Substitutions in a minibinder against ribosome maturation factor RimM

The target is ribosome maturation factor RimM from Chloroflexota, possibly a single domain of it.

Target sequence: MASFNPLVRSRNTDDTQLKKVSVAVVVGTWGVKGHVKVKRFGSSSEIFNPGSIVSHNKGDLIVQNARSTRSQNNDILIVKFESIDSIEKAEALKGLDLKILQSALKDLPEWNYYHYELIGLKVFSVEGEDIGILKKIIETGANDVYVVISDVGDEVLYPAIKEVILEVNIDSQFLIVEPQNII

Starting binder sequence: LEEELERALRGIMRVYYRMKRELQRKNENGEMPSDEEWRVFRRVQRTYEDVKEAYGREVRASRQ

Co-folded model of the target and the binder:
């Protein structure tokens, strides 16, 4: 069963689209071309992928580029946001709390889901192949295992980890897997 | 219509993830995309979101 975040959130899209969750803070600038240093909260790597939208109190930013620093402190990222293209613009972001929509968290592969939300989803590979339908979930002491049944009855097993489960879309009723990581 | 939208979804997701992975590779190396590469990616991303919405609406309608 889901253990990360109880399903307190309603499926009412109006409510979930308005709620935002803090995910990072801008702690400084980097260089002269608009990059910023961002200290992220938690371990999700998907929040700062290309095209991700993060918000602050006065607007939205689109992530164009993000990389880890080479220090031992892995929670600091060097981020370039679209349209933030000078040190002056980057300085204006210093100290800002960065948030994402709570509904965007639902689409992240690290988001915990109740089994009833996942059973019946169509499963596609990242290359667009129709793998089958998620029929059941095997709970283990570590990672759950998704059991997918193809249209010809073959059984394919996927560990529910971020390297394998690339996208879960409850609203559109599908999920996407990396096909080379079967069990 | 569902089948047609599924085919469109599967096609655009392939393109989207190929481009996203290339941009992620560049991020890891400290490289910036060109302006053209970024513009195309953003267009593909918006198309992917639109196709996902259309497909999801059709799937939900067919199950009612």
């Amino acid at each position: 069963m889901a253990s990360f975040n109880p399903l307190v959130r309603s499926r009412n899209t109006d409510d979930t689209q308005l709620k935002k969750v803090s995910v990072a803070v801008v702690v400084g600038t980097w260089g002269v071309k608009g990059h910023v240093k961002v200290k992220r909260f938690g371990s999700s790597s998907e929040i700062f992928n290309p095209g991700s939208i993060v918000s602050h109190n006065k607007g939205d930013l689109i992530v164009q580029n993000a990389r880890s620093t080479r220090s031992q402190n892995n929670d600091i990222l060097i981020v370039k946001f679209e349209s933030i293209d000078s040190i002056e613009k980057a300085e204006a972001l210093k100290g800002l709390d960065l948030k994402i929509l709570q509904s965007a968290l639902k689409d992240l592969p690290e988001w915990n889901y109740y089994h009833y939300e996942l059973i019946g989803l169509k499963v596609f590979s990242v290359e667009g192949e129709d793998i089958g339908i998620l029929k059941k979930i095997i709970e283990t002491g570590a990672n759950d295992v998704y059991v997918v049944i193809s249209d010809v009855g073959d059984e394919v097993l996927y560990p529910a980890i971020k390297e394998v489960i690339l996208e879960v879309n409850i609203d559109s009723q599908f999920l996407i897997v990396e096909p080379q990581n079967i069990i | 219509l569902e089948e047609e939208l599924e085919r469109a979804l599967r096609g655009i997701m392939r393109v989207y993830y190929r481009m996203k992975r290339e941009l992620q590779r560049k991020n890891e190396n400290g490289e910036m995309p060109s302006d053209e590469e970024w513009r195309v990616f953003r267009r593909v991303q918006r198309t992917y979101e639109d196709v996902k919405e259309a497909y999801g609406r059709e799937v939900r309608a067919s199950r009612q």

Nothing here has been measured: the structures and all effects on binding are computed predictions.

1. Q: Binder G56 lightly brushes target D171 and S172, and binder R63 grazes target Q173. What do G56V and R63F do to the starting design, the first parent?

A: They bring a large predicted loss, so the parent stays. The candidate cannot be placed reliably on the target. Valine may crowd a space that glycine leaves open, but its effect cannot be separated from that of R63F.

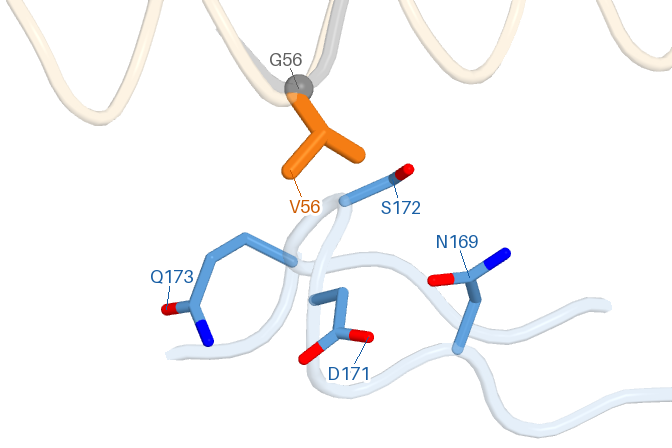
G56V overlaid on the parent's pose near target N169, D171, S172 and Q173, with the old side chain gray, the new one orange and target residues blue. In every panel, a dashed line is a polar contact in that particular model; only those that persist from model to model count as bonds in the text.

2. Q: Binder R10 lies against target F124 and hydrogen-bonds to the G128 backbone. Binder M32 touches target Q64, N65 and K80, while binder G56 skims target D171 and S172. How do R10K, M32I and G56L fare?

A: The candidate underperforms in silico and is dropped. Its pose is uncertain, but the shorter lysine might miss the backbone bond, and a side chain at position 56 might again cause crowding.

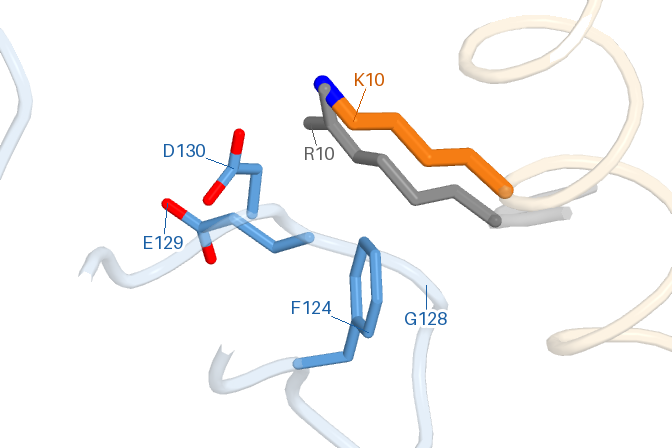
R10K beside target F124, G128, E129 and D130.

3. Q: Binder E6 forms a salt bridge with target K122, touches F124 and sits near the like-charged D130. Binder L23 meets target P50, and binder K26 has no lasting contact. What follows from E6R, L23M and K26E?

A: These substitutions are expected to hurt, and the parent is kept. No dependable pose emerges. One possibility is that arginine repels target K122, outweighing any attraction to D130.

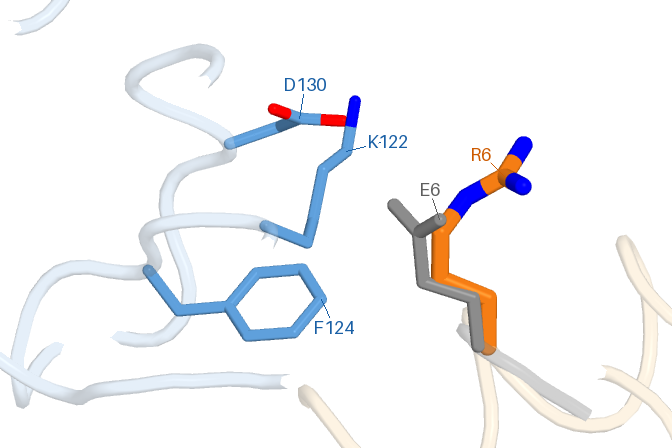
E6R with target K122, F124 and D130.

4. Q: Binder L9 and Y55 both rest against target F174, and binder R42 against target I62. What is the effect of L9N, R42H and Y55F?

A: The set is predicted to impair binding and is discarded. The new contacts are uncertain, though polar asparagine is plausibly a poor replacement for leucine beside an aromatic ring.

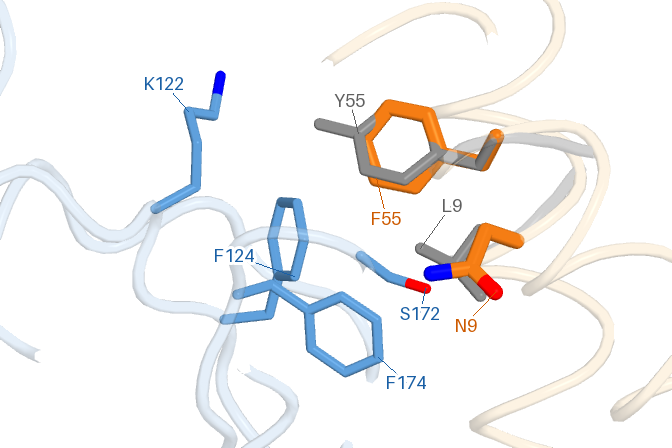
Y55F and L9N overlaid on the parent's pose, with target K122, F124, S172 and F174.

5. Q: Binder K20 touches target N49, and M32 in the binder's loop touches target Q64, N65 and K80. What happens with K20R and M32K?

A: Predicted binding is about the same, so the parent stands. R20 still meets target N49, while K32 gives up methionine's packing and sits near the positive target K33. Binder N27 and E31 lose hydrogen bonds to target N65, but N27 gains one to the target's A66 backbone, which may partly compensate.

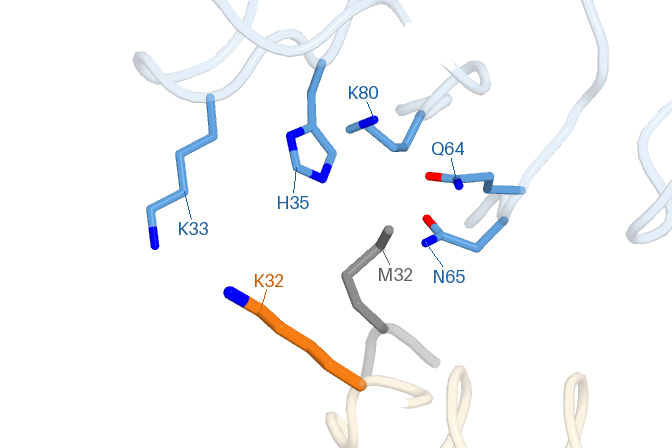
M32K among target K33, H35, Q64, N65 and K80.

6. Q: Binder M13 covers target F124, G128 and I176, binder L23 meets target P50, and binder Y48 touches and hydrogen-bonds to target E167. How does a candidate with M13Q, L23R and Y48I compare?

A: It shows a predicted loss and is set aside. Without a trustworthy pose, the reasons are tentative: two hydrophobic contact residues become polar, and isoleucine lacks tyrosine's hydrogen-bonding hydroxyl.

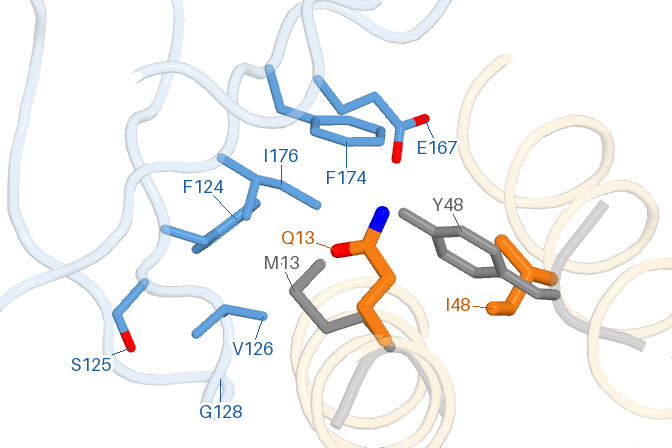
M13Q and Y48I overlaid on the parent's pose, with target F124, G128, E167 and I176.

7. Q: Binder L23 leans on target P50, and binder M32 on target Q64, N65 and K80. What comes of L23Y and M32L?

A: The candidate roughly ties with the parent in silico and is not adopted. Y23 keeps the contact with target P50, while L32 reaches only target N65. Binder N27 bonds to the target's A66 backbone, perhaps offsetting packing lost by binder M13, Q24 and N27.

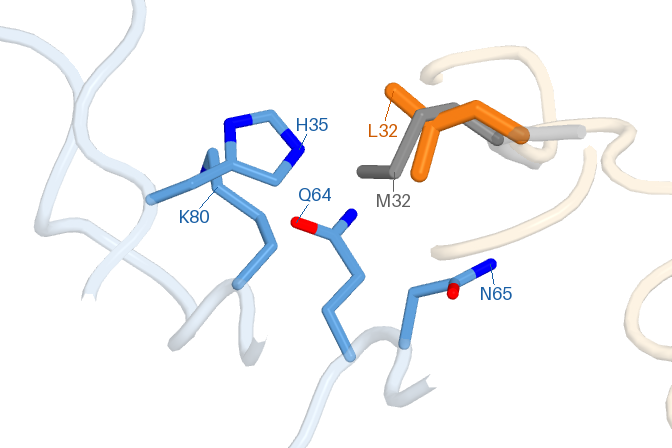
M32L near target H35, Q64, N65 and K80.

8. Q: Binder R14 touches target E127, and binder K26 has no steady partner. Binder W38 lies on target I62, Q64 and E82, hydrogen-bonding to the last. What do R14K, K26M and W38F change?

A: They are expected to make little difference, and the parent remains. K14 and F38 preserve the old packing, and M26 stays unengaged. Phenylalanine cannot hydrogen-bond to target E82, suggesting that this bond is dispensable, although a new one from binder N27 to the target's A66 backbone could mask a cost.

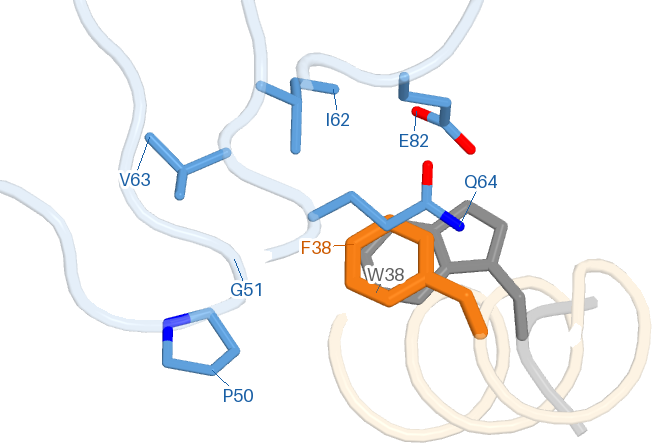
W38F with target I62, Q64 and E82.

9. Q: Binder M13 contacts target F124, G128 and I176, binder R14 contacts target E127, and binder M32 contacts target Q64, N65 and K80. What results from M13I, R14K and M32W?

A: The predicted gain is large, and this candidate becomes the parent. I13 sits against target F124, V126 and I176, K14 retains target E127, and W32 spreads over target H35, N65 and R67. Binder L9 also reaches target F124, and binder N27 bonds to the target's A66 backbone. Branched isoleucine probably suits the hydrophobic patch, while tryptophan offers histidine and arginine a broad aromatic face. R14K appeared in a neutral candidate, so the other two are likelier contributors, though neither is isolated.

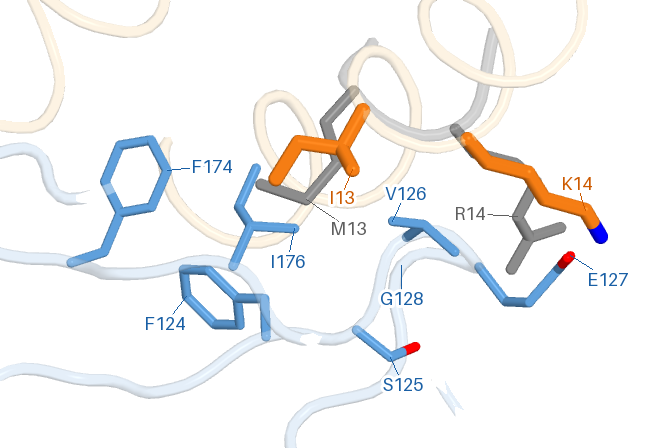
M13I and R14K beside target F124, V126, E127 and I176.

10. Q: Binder Q24 hydrogen-bonds to target N49 and touches P50, while binder P33 rests on target N65. How do Q24N and P33I affect the complex?

A: They are predicted to stabilize it, and both are carried forward. N24 only grazes its position's former partners, but I33 contacts target P50 and N65 and hydrogen-bonds to N65 through its backbone. Replacing proline frees a backbone NH, which may explain that bond. Binder N27 also gains a bond to the target's F48 backbone and binder Y17 reaches target L166, although some packing is lost elsewhere.

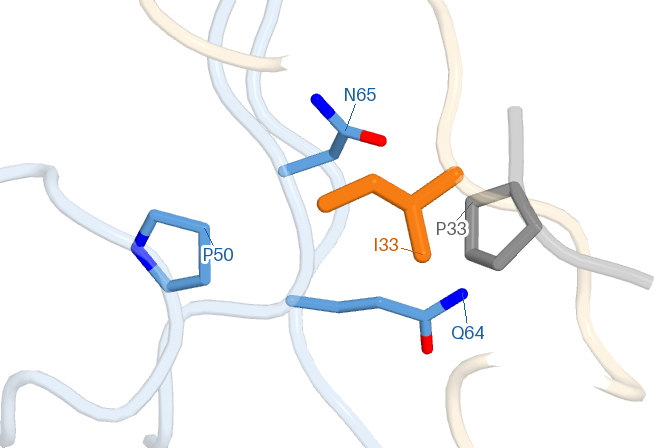
P33I with target P50, Q64 and N65.

11. Q: Binder E28 has no lasting contact, and binder W38 now spans target P50, G51, I62, V63, Q64 and E82. Binder K52 forms a salt bridge with target E167, touches F174 and bonds through its backbone to S172. What do E28G, W38F and K52Y do?

A: Together they are predicted to improve binding, giving a new parent. G28 stays unengaged, and F38 keeps the packing without the hydrogen bond to target E82. Y52 loses the salt bridge but keeps the backbone bond and lies against target S172 and F174. Binder R21 and R42 regain contact with target V126 and I76's neighbor-free partner I62, respectively. An aromatic ring beside target F174 may be useful, but no single substitution can be credited.

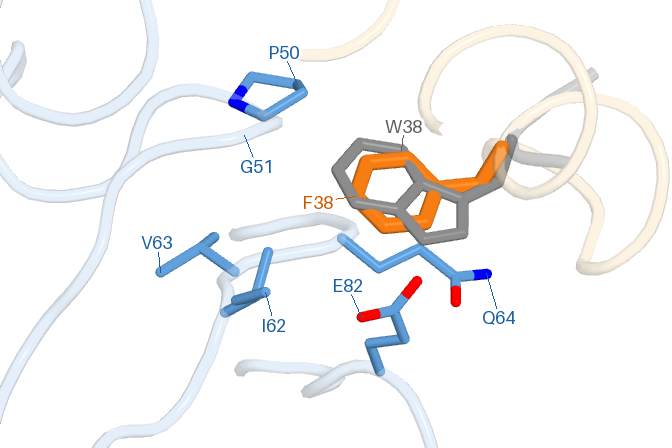
W38F against target P50, G51, I62, V63, Q64 and E82.

12. Q: Binder E22 and E49 lack steady target contacts, and binder S34 just brushes target Q64. How do E22R, S34P and E49I fare?

A: No appreciable change is predicted, so the parent is retained. The new residues engage the target no more than the old ones. Binder R18 gains a salt bridge with target E127 while binder W32 loses target W30, changes that may cancel.

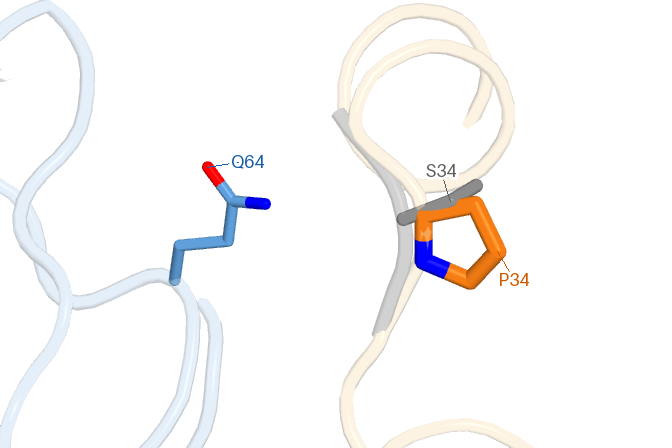
S34P beside target Q64.

13. Q: Binder K26 and D50 have no persistent target partners, and binder S34 skims target Q64. What about K26M, S34P and D50A?

A: This combination is predicted to destabilize the complex and is not kept. The substituted positions gain no contacts, while binder R21 loses target V126 and binder W32 loses target W30. The effect may be indirect, as the contacts do not identify which substitution is responsible.

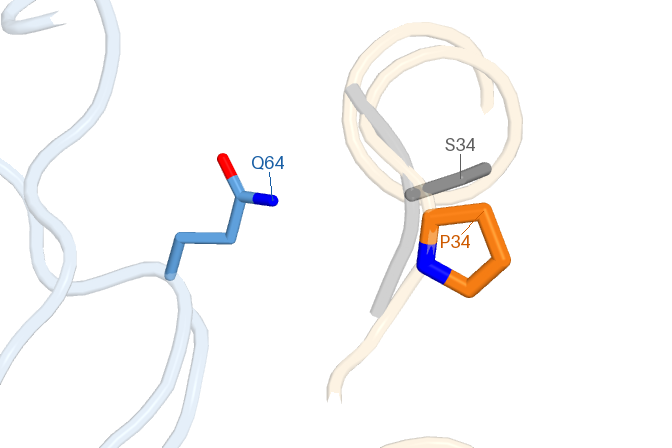
S34P and the target's Q64.

14. Q: Binder E6 pairs with target K122 and touches F124. Binder F38 covers target P50, G51, I62, V63, Q64 and E82, and binder Y52 meets target S172 and F174. What follows from E6A, F38W and Y52E?

A: The candidate underperforms by a wide margin in silico, leaving the parent in place. A6 loses the target entirely. W38 restores the hydrogen bond to target E82 but leaves G51 and V63. E52 still touches target F174 and adds hydrogen bonds to N169 and S172. The missing salt bridge, narrower packing and a negative charge near target E167 may together outweigh those bonds.

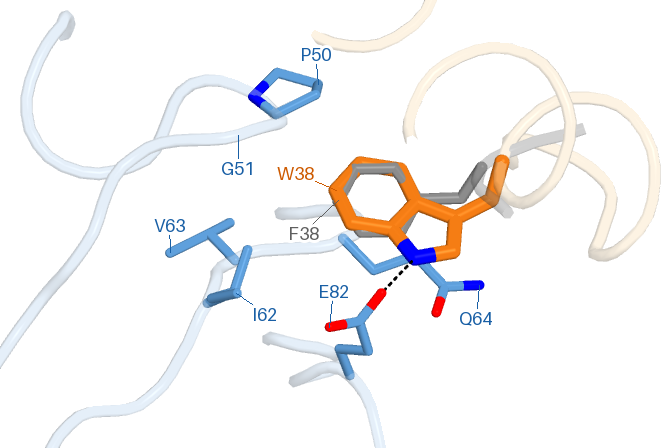
F38W with target P50, G51, I62, V63, Q64 and E82.

15. Q: Binder R10 touches target F124 and G128 and bonds to the latter's backbone. Binder I33 touches target P50 and N65, with backbone hydrogen bonds to Q64 and N65. What is the effect of R10L and I33T?

A: The pair is expected to hurt and is dropped. L10 lies against target F124, G128 and E129 but lacks the hydrogen bond. T33 keeps its backbone bonds yet loses target P50, and binder N27 loses its bond to target F48. These losses probably outweigh new contacts from binder L9 and Y55 to target F124.

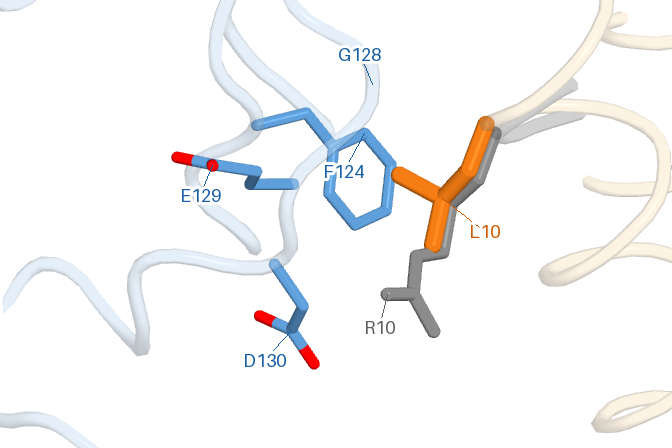
R10L near target F124, G128, E129 and D130.

The best design is candidate 11, which carries M13I, R14K, Q24N, E28G, M32W, P33I, W38F and K52Y and shows a large predicted gain over the start.

Final sequence: LEEELERALRGIIKVYYRMKRELNRKNGNGEWISDEEFRVFRRVQRTYEDVYEAYGREVRASRQ

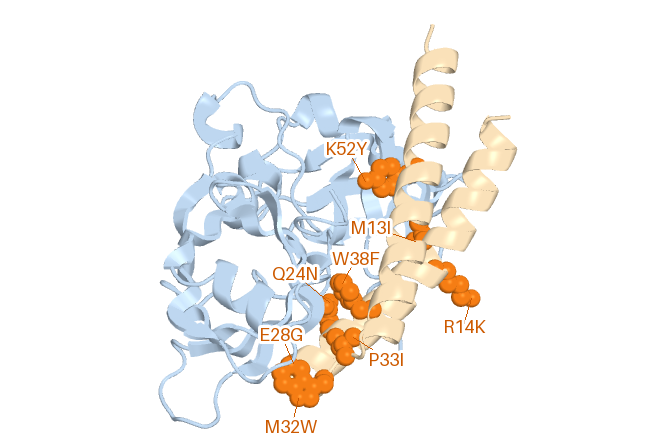
The final complex, with the target pale blue, the binder pale orange and side chains that differ from the start as orange spheres.

The predictions favor covering the target's hydrophobic F124, V126, F174 and I176 with aliphatic side chains at binder positions 9 and 13 and tyrosines at 17, 52 and 55. In the binder's loop, they favor tryptophan at 32, against target W30, H35, N65, R67 and I78, and a hydrophobic residue with a free backbone NH at 33. Phenylalanine at binder position 38 suits the target surface around P50 and I62.

The favored designs also keep their polar anchors: binder E6 to target K122, binder R10 to the target's G128 backbone, binder Y17 and Y48 to target E167, and binder N27 to the target's F48 and A66 backbones. The predictions argue against bulk at binder position 56, polar residues at 9 and 13, an acid at 52, and replacing E6 or R10. Each of these preferences is an inference, because every candidate combines substitutions.